The site on this target, an actinomycete acyl-CoA thioesterase, offers a binder an awkward mix: small hydrophobic patches on helices, acidic side chains, and loops with exposed backbone. Covering such a surface displaces water from polar groups, which then need new partners.

Target sequence: MSGNAVFTTEIGVRWSDQDLNGHVNNAHAITLMEEARVRATLAWTGTSPTPQTPHVVRTINADYDRELSYAPVTARVWVSRLGRTSYTVTHELYQDGERCVHGDAVIVNLDPETRRPAPLTDDERALLVGEDAG

The starting design is an 84-residue minibinder that meets the site with its third and fourth helices: NSYYERMKRNQEVFRQLEKAVEEAFKKGEDKEELIRKLEEILKQVDFSENSKRHIKAHIRIIRKDYNQEDALRFLNAVKQFLQQ

Structure prediction before any mutation:
Amino acid sequence: MSGNAVFTTEIGVRWSDQDLNGHVNNAHAITLMEEARVRATLAWTGTSPTPQTPHVVRTINADYDRELSYAPVTARVWVSRLGRTSYTVTHELYQDGERCVHGDAVIVNLDPETRRPAPLTDDERALLVGEDAG
Amino acid sequence: NSYYERMKRNQEVFRQLEKAVEEAFKKGEDKEELIRKLEEILKQVDFSENSKRHIKAHIRIIRKDYNQEDALRFLNAVKQFLQQ
């Protein structure tokens, strides 16, 4: 597991995020991963997607290892793969030191006019994963 | 306590970075002078190796295409690292 570019953030869980069984609904866990990814992207790149820099989530997957409860969630987020026009963001959600959810989102960079996949620039790649000290 | 002191120090560091950027573009300061100031201010914080890698990427981009938009993106990014 590459921890070199790991972004960590703490996200509160609202009481209303729970289902009738007192656990965070699986769909809401996806939104927690999204929140973590948005914060990580802002930390990495200093900006959020705009119509001039469109991105789409092509896929997202999640493994629900343990149930999330009404308690703060610690999220760990990193870019686990850089492709030519896409990259994969991996998320882990922790409570009480245990991993509860983990999953990947494949993000595709789009040309704003054609809406087709477009290559990530070298600057974008460097911002997403960071640059060696050299 | 240690947490409070670190957050207070980090808030002051961010204020210094923000001021340096604002003054540089207000008076048309040379890019290498701004970068020198930013790097000196950043030394006040012991950033993680991951944070340093992302910060270094921003600095290179500012040096490449010196403009206020890239400097503001740098400030936004560093703010996140300072708030953790």

All structures and binding effects here are computed estimates, untested by experiment. Each design is made from the current lead, the best so far, and compared with it.

I61L alters a helix 3 isoleucine that packs against the target's Asp123 and Leu127. There is reason to expect that it weakens binding. Leu61 keeps Asp123 but loses Leu127, and new helix 4 contacts with the target's Ala43 and Thr45 do not compensate. Isoleucine's branch near the backbone probably fits this patch better.

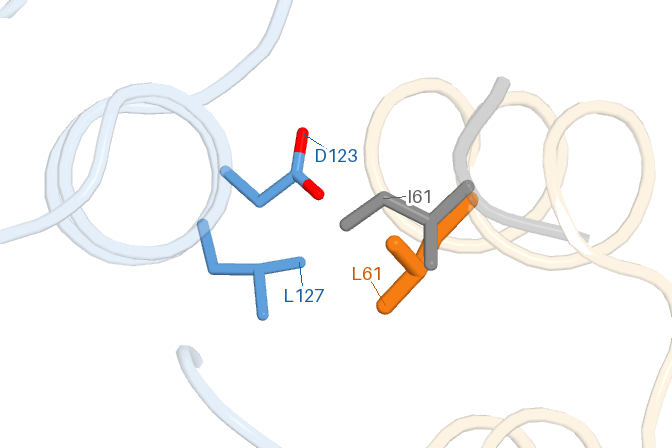
I61L beside the target's Asp123 and Leu127, with the old side chain gray, the new one orange and target residues blue. Here and below, any dashes link polar atoms that lie close in one sampled model; the text counts only contacts that most of the models share.

R53Y replaces a helix 3 arginine that lies along the target's Gly130 and Glu131 and forms a salt bridge with Asp132. Predicted binding is reduced. Tyr53 packs on all three and keeps a backbone hydrogen bond to Glu131, but a neutral ring seems a poor exchange for the charge pair.

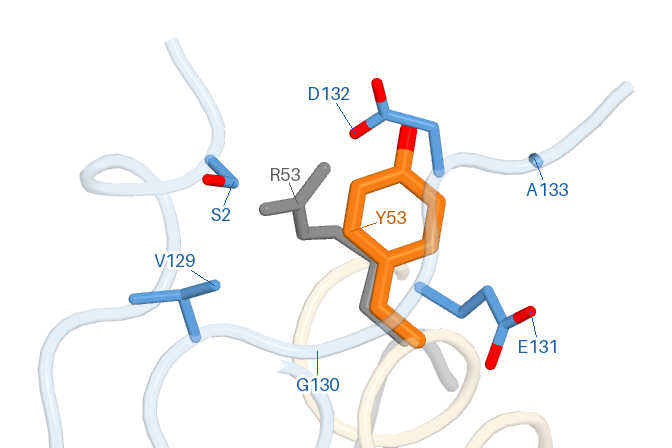
R53Y with the target's loop from Val129 to Ala133.

In H58L, the outgoing helix 3 histidine hydrogen-bonds to the target's Trp44 backbone and rests on Thr45 and Leu127. The variant looks like a far worse binder in the model, and no reliable bound arrangement emerges. Leucine's side chain cannot hydrogen-bond, so it may leave that backbone without a partner.

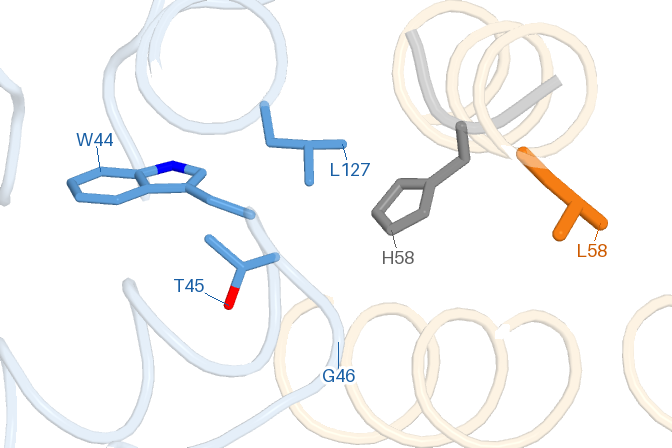
H58L overlaid on the earlier pose, near the target's Trp44, Thr45 and Leu127.

H54Y/A57T changes two helix 3 residues. His54 touches the target's Trp44, Val129 and Gly130 and hydrogen-bonds to the Leu127 backbone, while Ala57 sits on Ala126 and Leu127. This form is predicted to perform worse than the current lead. Tyr54 reaches the target's Ala5 and bonds to the Leu128 backbone instead, and Thr57 bonds to that of Glu131, but the binder's Arg53 loses Gly130 and Glu131. The added bulk may displace the loop, though neither mutation can be singled out.

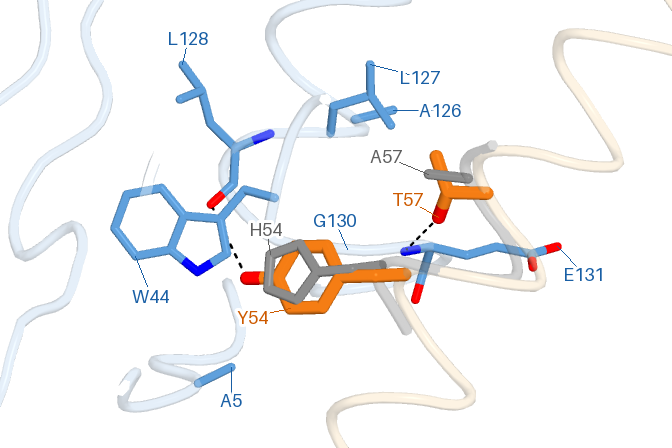
H54Y/A57T among the target's Ala5, Trp44, Leu127, Leu128 and Glu131.

N76L swaps a helix 4 asparagine that packs on the target's Gly46 and hydrogen-bonds to its backbone. Weaker binding is expected. Leu76 retains only the packing, and the lost bond probably outweighs a new one from the binder's Asn50 to the target's Val6 backbone.

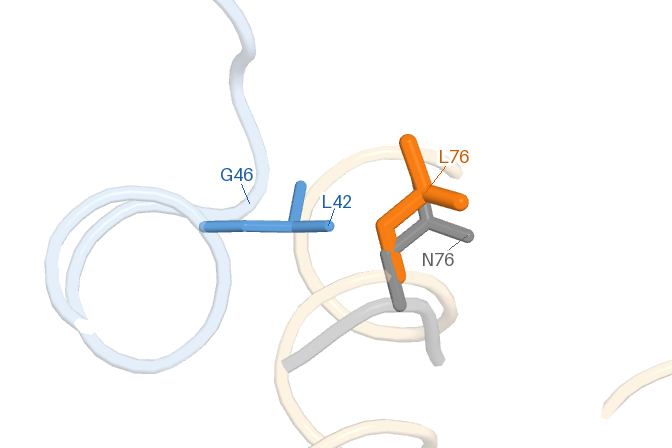
N76L next to the target's Leu42 and Gly46.

K56R concerns a helix 3 lysine bonded to the backbone of the target's Ala133. Modeled binding improves, and this becomes the current lead. Arg56 bonds to the target's Glu131 backbone and packs on Asp132 and Ala133, while the binder's Arg53 and Ala57 gain contacts with Gly130 and Glu131, respectively. The broad guanidinium group likely holds this acidic loop better than lysine's amine does.

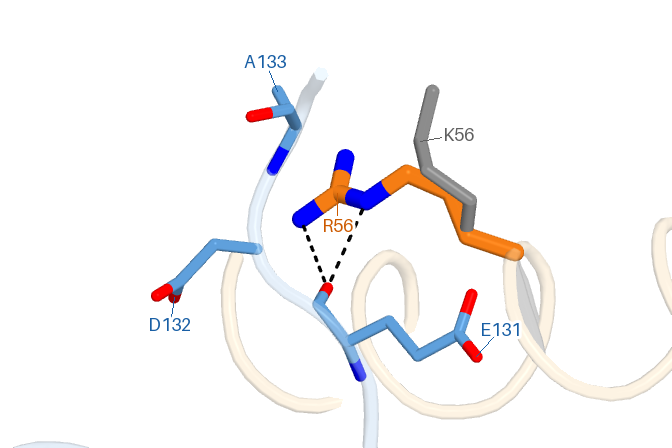
K56R with the target's Glu131, Asp132 and Ala133.

R73L replaces a helix 4 arginine lying against the target's Gly46 and Thr47. In the model it looks like neither a better nor a worse binder, so the lead stands. Leu73 covers the same residues, suggesting that packing matters more than charge here, although the binder's Arg53 loses its bond to the target's Gly130.

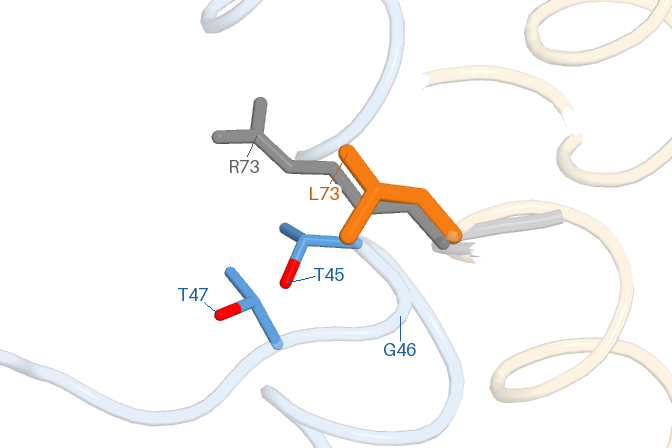
R73L alongside the target's Thr45, Gly46 and Thr47.

K64M substitutes a helix 3 lysine that forms a salt bridge with the target's Asp123. This form is predicted to perform far worse, with no dependable placement on the target. Methionine has similar length but no charge, which may leave the repulsion between Asp123 and the binder's nearby Asp65 unbalanced.

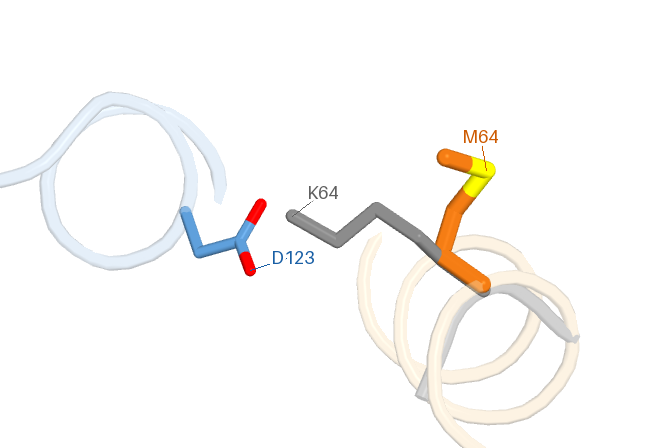
K64M overlaid on the earlier pose, by the target's Asp123.

A57P changes the helix 3 alanine that now touches the target's Ala126, Leu127 and Glu131. There is reason to expect stronger binding, and the mutation is carried forward. Pro57 keeps those partners; the binder's Arg56 adds packing on Glu131, while Arg53 gives up its bond to Gly130. Proline usually disrupts helices, but its compact ring may fit snugly here. The contacts alone do not explain the gain.

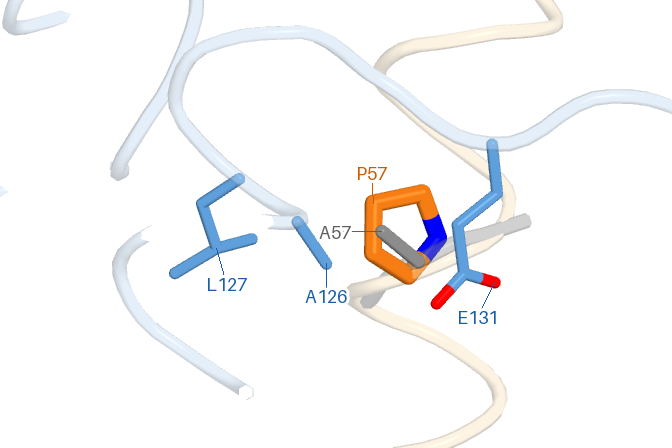
A57P against the target's Ala126, Leu127 and Glu131.

A77L enlarges a helix 4 alanine that only grazes the target's Leu42, Ala43 and Gly46. Predicted binding is greatly reduced. Leu77 reaches the target's Trp44, but the binder's Gln80, Phe81 and Gln84 lose contacts with Leu42, Ala43 and Thr8, respectively. The larger side chain probably props the helix away from the surface.

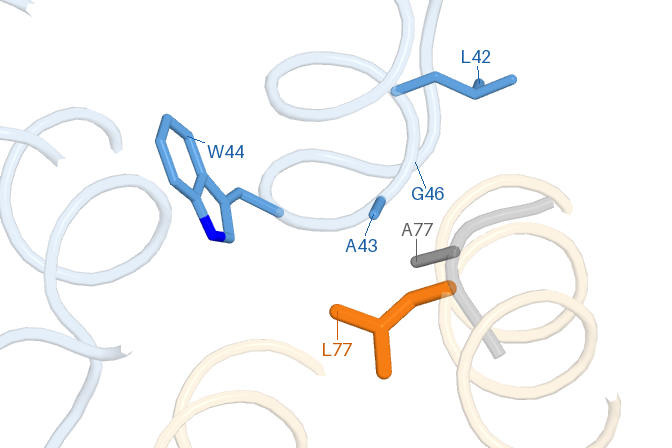
A77L near the target's Leu42, Ala43, Trp44 and Gly46.

P57T exchanges the proline packed on the target's Ala126, Leu127 and Glu131. The modeled variant looks like a much worse binder than the current lead. Thr57 lacks the Glu131 contact, and the binder's Arg53 loses both Glu131 and its salt bridge to Asp132. Arg53 also lost Glu131 in H54Y/A57T, suggesting that a branched side chain at 57 unsettles the target's loop.

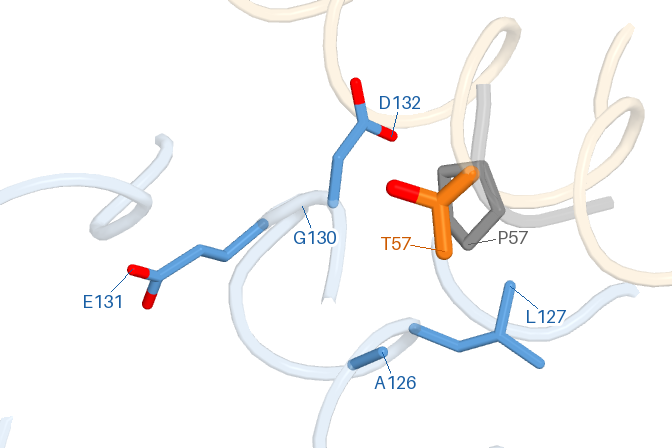
P57T with the target's Ala126, Leu127 and Gly130 to Asp132.

H54M/P57Y replaces that proline together with His54, which touches the target's Trp44, Val129 and Gly130 and bonds to the Leu127 backbone. Its computed performance is far worse, and the model finds no convincing complex. Tyrosine may be too large for position 57, but the two effects cannot be separated.

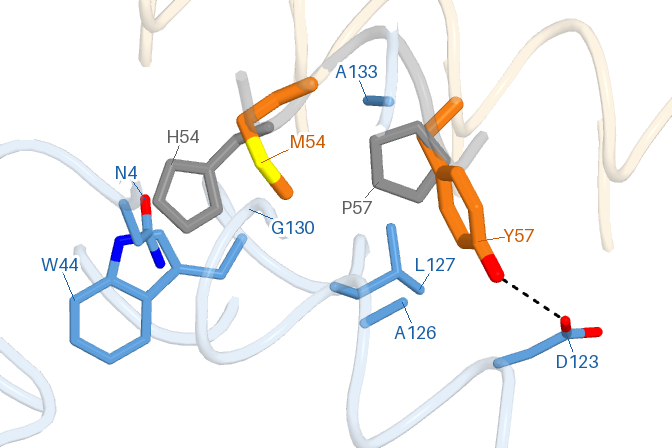
H54M/P57Y close to the target's Trp44, Ala126, Leu127 and Gly130.

H54T/F81L changes the same histidine and a helix 4 phenylalanine resting on the target's Ala43. The pair is expected to strengthen binding and joins the current lead. Thr54 touches only the target's Trp44, and Leu81 keeps Ala43. Elsewhere, the binder's Arg53 bonds to the target's Gly3 backbone, Pro57 gains Gly130, and Gln80 gains Phe7. Smaller side chains may let both helices settle closer, though neither mutation is tested alone.

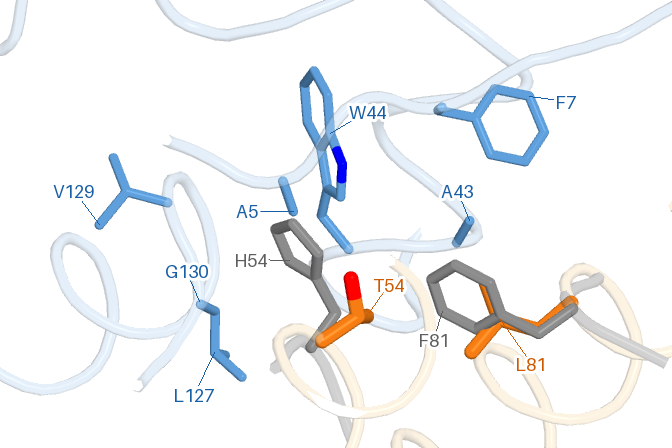
H54T/F81L among the target's Phe7, Ala43, Trp44, Leu127 and Gly130.

E33V alters a helix 2 glutamate with no persistent target contact. Predicted binding is essentially unchanged, and the mutation is not kept. Val33 is no more involved with the target, which likely explains the result.

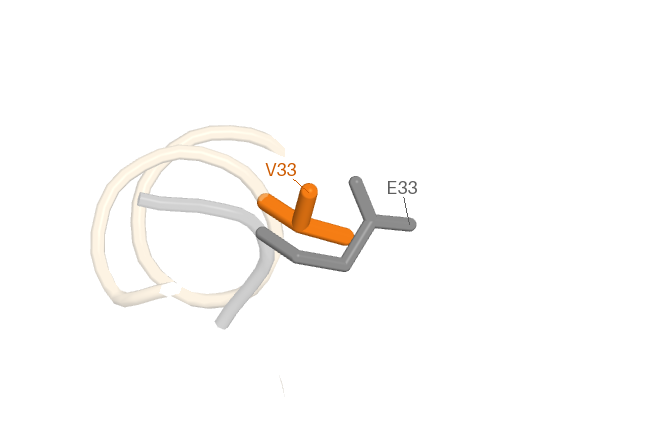
E33V, with no target residue near enough to draw.

E39R reverses the charge of another helix 2 glutamate outside the interface. The modeled variant looks about as good as the current lead, which stays. Arg39 finds no lasting partner, so positive charge presumably has to be near the target's acidic groups to help.

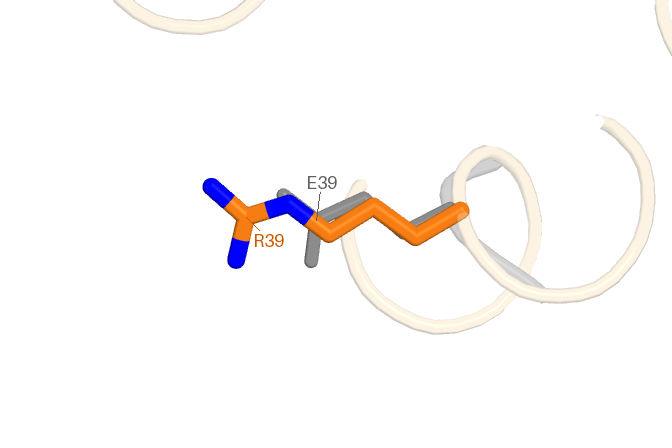
E39R, with no target residue within drawing range.

R60K/A77S replaces a helix 3 arginine that forms salt bridges with the target's Asp123 and Glu131, and the helix 4 alanine now packed on Ala43. This form is predicted to perform on a par with the current lead and is not adopted. Lys60 retains only Glu131, while Ser77 hydrogen-bonds to the Ala43 backbone. The loss and gain may cancel, or both may be minor.

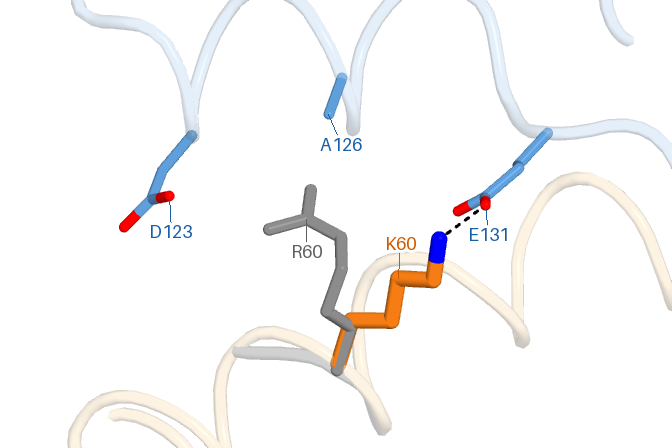
R60K with the target's Asp123, Ala126 and Glu131.

The best design overall is K56R/A57P/H54T/F81L, which has a confidently modeled interface and is predicted to bind far better than the start: NSYYERMKRNQEVFRQLEKAVEEAFKKGEDKEELIRKLEEILKQVDFSENSKRTIRPHIRIIRKDYNQEDALRFLNAVKQLLQQ

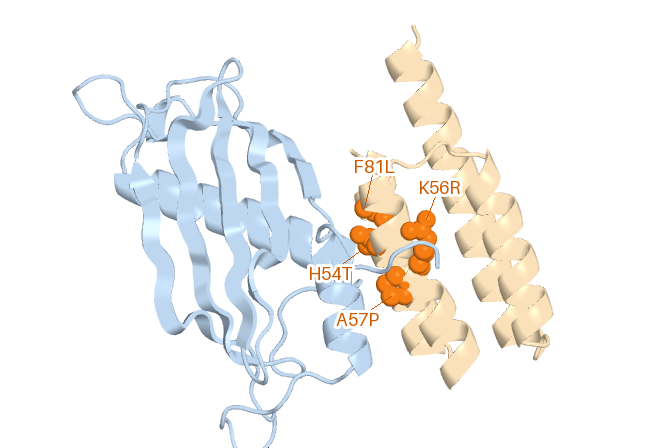
The final complex, with the target pale blue, the binder pale orange and side chains that differ from the start as orange spheres.

The predictions favor a binder whose helix 3 lines the target's acidic stretch with positive side chains: Arg53 for Asp132, Arg56 along Glu131 to Ala133, Lys64 for Asp123, and a basic residue at 60 for Glu131. Among these, compact Pro57 and branched Ile61 cover the target's Leu127. The binder's His58 and Asn76 supply hydrogen bonds to the target's Trp44 and Gly46 backbones, and Thr54 with Leu81 is favored as a pair. Binder position 77 should stay small, while 73 accepts arginine or leucine.

The models argue against removing the charge at binder positions 53 or 64, putting leucine at 58, 61, 76 or 77, or placing threonine at 57. Large side chains at 54 and 57 together also fare poorly, and the helix 2 mutations offer no predicted gain.